Engineer: A tryptophan stands out among the many arginines at this site on RNA 2',3'-cyclic phosphodiesterase from Gammaproteobacteria.

The target is: MKRVFFGLEPDAETCRGIADWRDRQTSCDGQPVPAANFHITLAFVGELHDAALERLSRAADDWFAQGVAHGGNLTINDAGYWPRPGIFWLGPTHWPESLQQLSQKLGLLAGAVGGKRDRRPFQPHITLYRRCRTAPTAPLQLPTFTLRYRHCTLFESRQGRQGVSYQALLDWPLELADD

The starting minibinder is: SVASDLIDSYIHDYNYSESDFADLSDYERENIYNDFADWLDDYYADSGSSSVAEEKAAALQALLDLMDELRREAQ

Analyst: All the structures and binding effects we discuss are model predictions, not laboratory observations.

Engineer: With the start as our reference, what does E18L do in helix 2?

Analyst: It is expected to hurt. The binder's E18 has a backbone hydrogen bond with the target's Q159. The leucine variant has no reliable placement, so the cause is unclear.

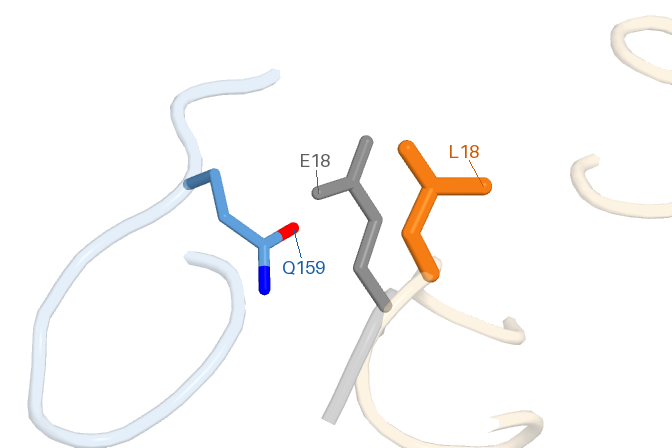
E18L beside target Q159, with the old side chain gray, the new one orange and the target's residues blue. In every panel, a dashed line is a polar contact in that particular model; the text goes by what most predictions agree on, which may be fewer bonds.

Engineer: And Y43V, in helix 3?

Analyst: The predicted effect is probably negative. The tyrosine rests against target loop residues R117 and D118. Valine may be too short to reach them, though its position is uncertain.

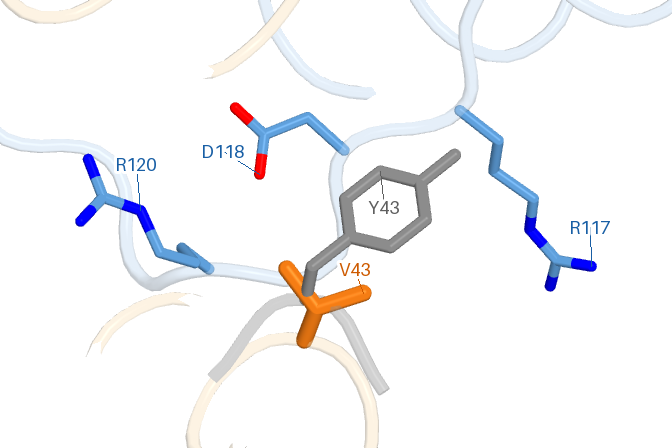
Y43V with target R117, D118 and R120.

Engineer: What about D13F, in helix 1?

Analyst: It comes out far ahead in the prediction and becomes the reference. Aspartate forms a salt bridge with the target's R120, whereas phenylalanine lies against W82, R120, Q123 and H125, with a backbone hydrogen bond to H125. The ring seems to fill space that a small acid leaves empty. Elsewhere, binder L24 gains contact with target R131, while binder Y16 trades R131 for P85.

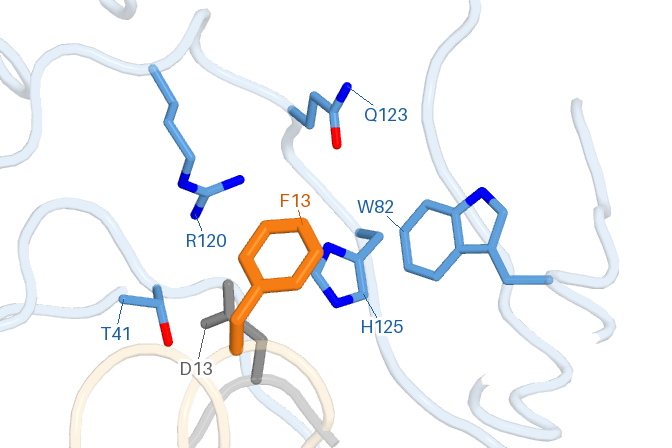
D13F among target W82, R120, Q123 and H125.

Engineer: With F13 in place, how does D35E+W39K fare?

Analyst: It is computed to be strongly unfavorable. In the reference's helix 3, D35 pairs with target R84 and touches P85, while W39 leans on target R120. Lysine might repel that arginine, but the variant's arrangement is unresolved and either change could be responsible.

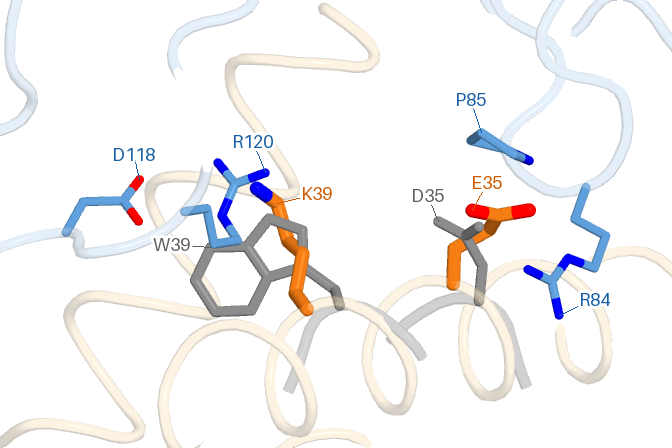
D35E+W39K overlaid on the reference pose, near target R84, P85, D118 and R120.

Engineer: What happens with N15Y, in the loop after helix 1?

Analyst: The predicted effect is strongly negative. Asparagine touches the target's T127 and hydrogen-bonds to its Y166. Tyrosine cannot be placed with confidence, and may be too bulky for this polar spot.

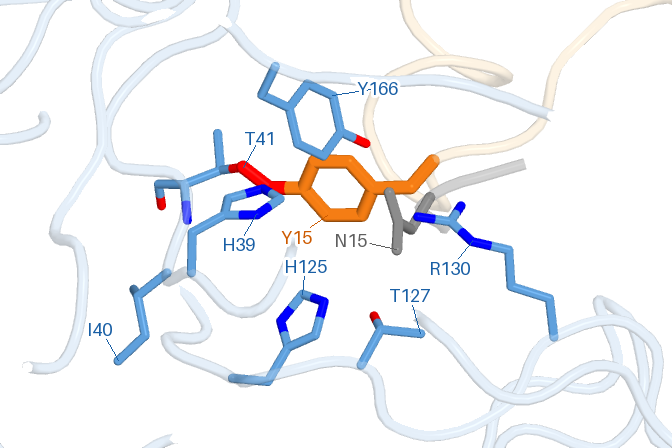
N15Y with target H39, T127 and Y166.

Engineer: And D23Y, in the loop before helix 3?

Analyst: It is expected to hurt badly. A salt bridge with target R131 gives way to a backbone hydrogen bond, and binder Y43 loses contact with target R120. The negative charge probably matters here.

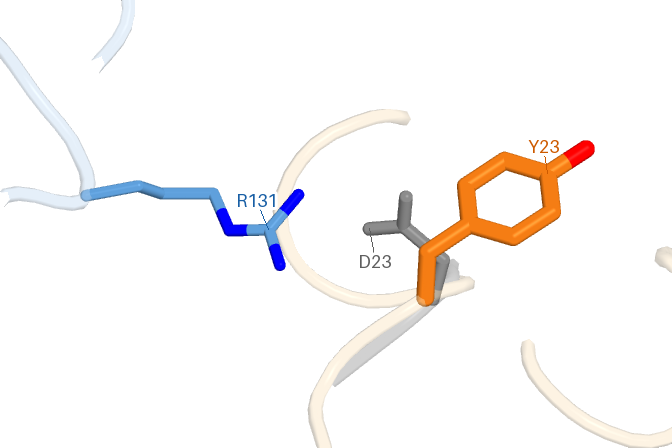
D23Y beside target R131.

Engineer: What does Y14F do in helix 1?

Analyst: It comes out behind in the prediction. Both rings sit against the target's W82, P85 and I87, so the contacts don't explain why removing the hydroxyl has a cost.

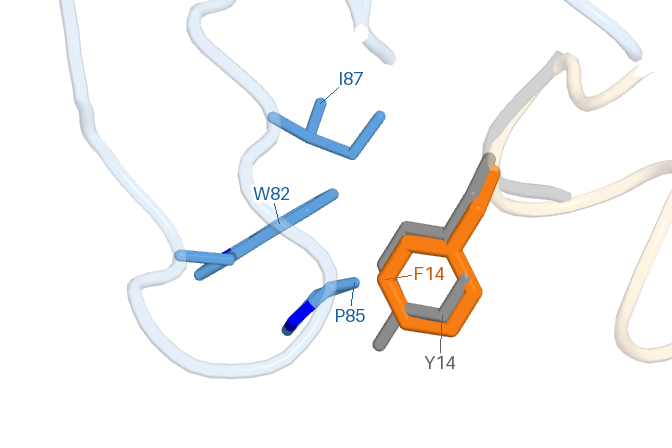
Y14F with target W82, P85 and I87.

Engineer: How about H12Y+S17R?

Analyst: The pair is computed to be very unfavorable, with no dependable pose. In the reference, H12 of helix 1 meets target strand residues F5, T41 and F44, hydrogen-bonding to T41, and loop residue S17 touches target G163. Either larger side chain could crowd its neighbors.

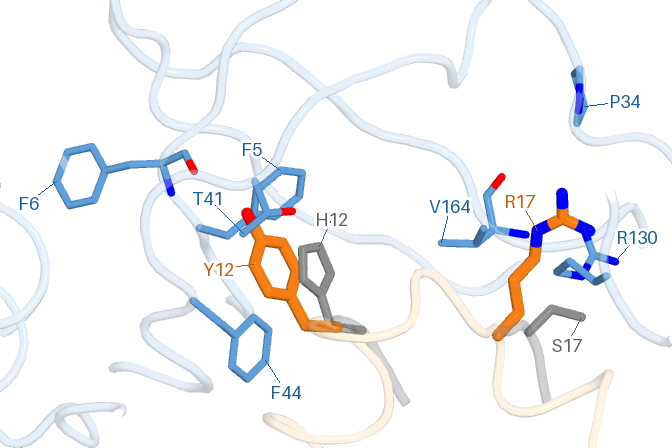
H12Y+S17R overlaid on the reference pose, near target F5, T41, F44 and V164.

Engineer: And S9R+N31D?

Analyst: That falls far behind in the prediction. Binder S9 touches target F44, and binder N31 touches target R84. Adding arginine to face such a basic surface may be costly, but the new geometry is uncertain and this round cannot separate the changes.

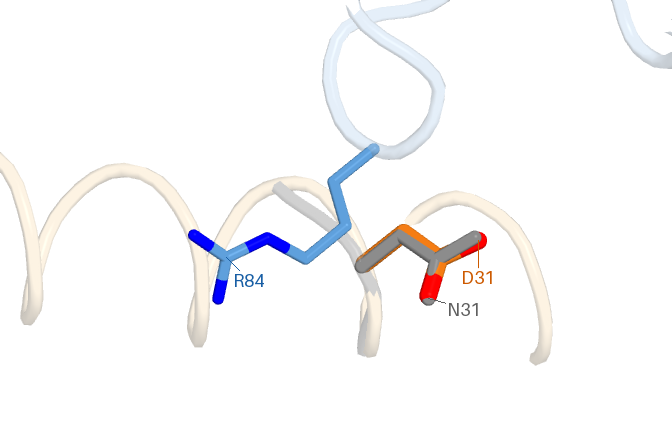
N31D overlaid on the reference pose, beside target R84.

Engineer: What of two loop changes, S17A+L24I?

Analyst: Together they are expected to hurt considerably. The serine lies against target G163 and the leucine against target R131. One change removes a hydroxyl and the other moves a branch toward the backbone. Without a trustworthy structure, neither can be singled out.

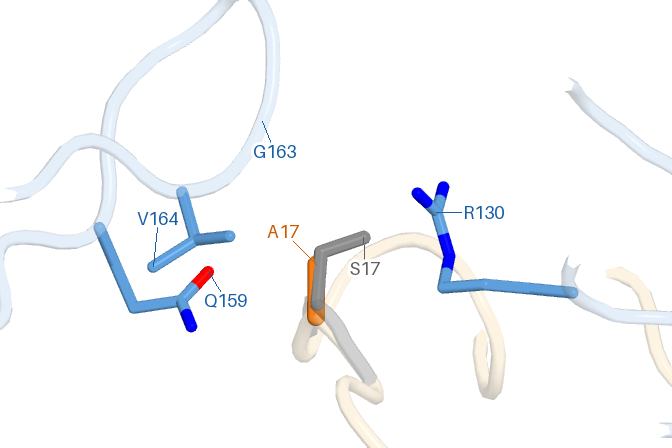
S17A overlaid on the reference pose, near target Q159, G163 and V164.

Engineer: How does D20E+D23W do?

Analyst: Its predicted effect is sharply negative. Binder D20 and D23 form salt bridges with target R130 and R131, respectively. The new contacts are unknown. Losing the charge at 23 would echo D23Y, though lengthening the acid at 20 could also contribute.

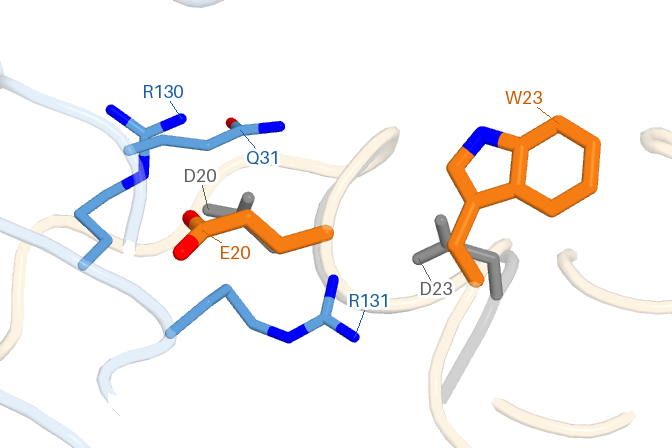
D20E+D23W overlaid on the reference pose, near target R130 and R131.

Engineer: What does E18K do?

Analyst: It is computed to be highly unfavorable. Glutamate now rests against target Q159 as well as making the backbone hydrogen bond. A positive charge may suit this basic site poorly, but the lysine's placement is too doubtful to say.

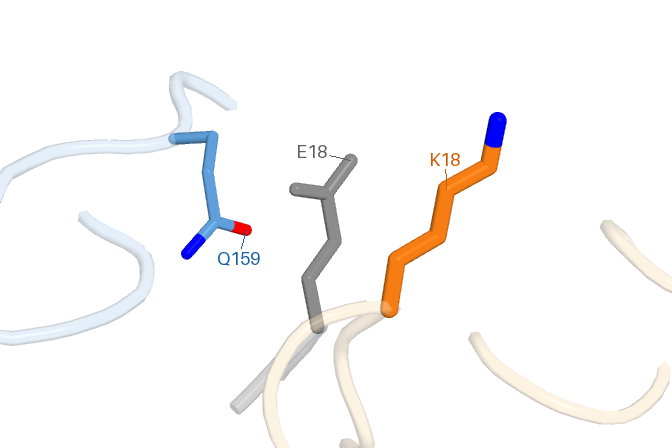
E18K beside target Q159.

Engineer: And N15I?

Analyst: It lands far behind in the prediction, without a clear binding geometry. Isoleucine's side chain cannot replace the hydrogen bond to target Y166. Taken with N15Y, this suggests a preference for something small and polar.

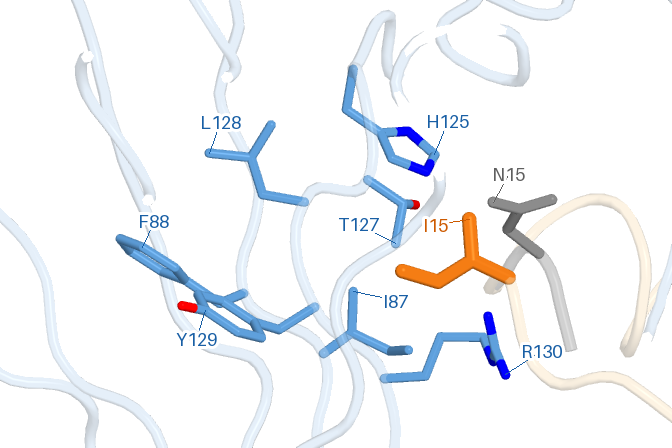
N15I overlaid on the reference pose, near target H125, T127 and R130.

Engineer: What about H12Y alone?

Analyst: It is expected to hurt greatly even without S17R. Its pose is unsettled, but the space histidine occupies against target F5, T41 and F44 may be too tight for tyrosine.

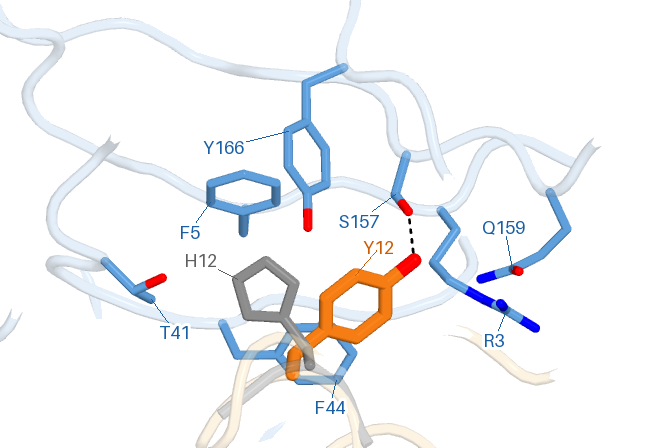
H12Y with target F5, T41 and F44.

Engineer: How does S9M+H12T fare?

Analyst: The predicted effect is positive, and both changes join F13 in the reference. Methionine keeps serine's contact with target F44 and extends to K116, R117 and D118. Threonine stays against target F5 and F44 but gives up the hydrogen bond to T41. Binder Y14 also gains a backbone hydrogen bond with target T127. Longer reach at 9 or less bulk at 12 could explain the gain, and neither is isolated.

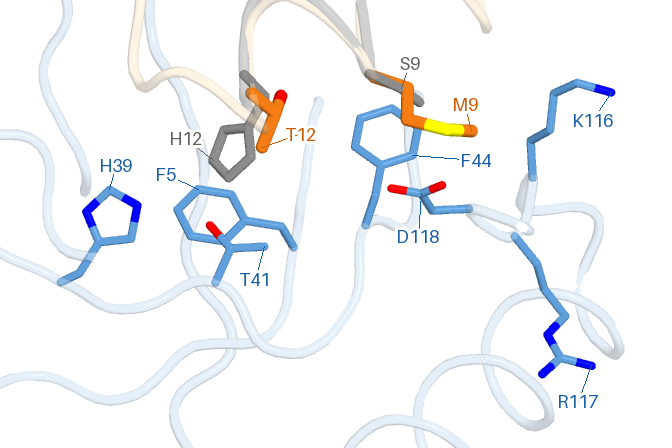
S9M+H12T with target F5, T41, F44, K116, R117 and D118.

Engineer: And E18L on this reference?

Analyst: It is computed to be strongly favorable and is kept. Leucine retains the contact and backbone hydrogen bond with target Q159, while losing a salt bridge that glutamate now makes with target R3. Binder N15 switches its hydrogen bond from target Y166 to T127. These contacts don't readily explain so large a gain. Since the same change is expected to hurt the start, its effect apparently depends on one or more of the changes in helix 1.

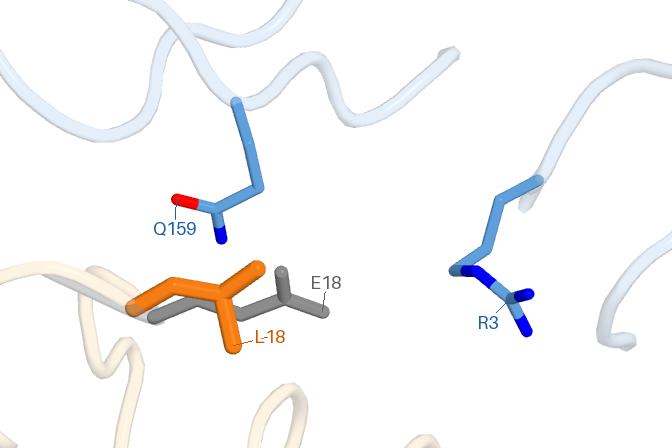
E18L with target R3 and Q159.

Engineer: Which design is best overall?

Analyst: S9M+H12T+D13F+E18L, which comes out far ahead of the start in the prediction, with a confidently modelled interface.

Its sequence is: SVASDLIDMYITFYNYSLSDFADLSDYERENIYNDFADWLDDYYADSGSSSVAEEKAAALQALLDLMDELRREAQ

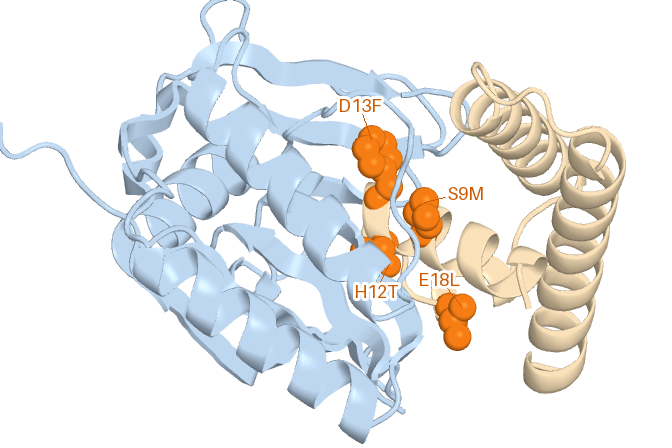
The whole final complex, with the target pale blue, the binder pale orange and side chains that differ from the start as orange spheres.

Engineer: So what does this target want from a binder?

Analyst: The predictions favor a largely nonpolar center bordered by acids. The binder's F13 and Y14 bring aromatic rings to the target's W82, while flexible M9 and compact T12, favored as a pair, cover its F44. Binder position 15 suits a small hydrogen-bonding residue, and leucine at 18 is favored only with the revised helix 1.

Around that center, binder D8, D20 and D23 pair with target R3, R130 and R131, and binder D35 and D38 with target R84. Of these acids, only D23 is examined alone. The binder's large W39 and Y43 rings lie against target R120.

The predictions argue against tyrosine at binder positions 12, 15 or 23, isoleucine at 15, lysine at 18, removing Y14's hydroxyl and, less certainly, shortening Y43 to valine.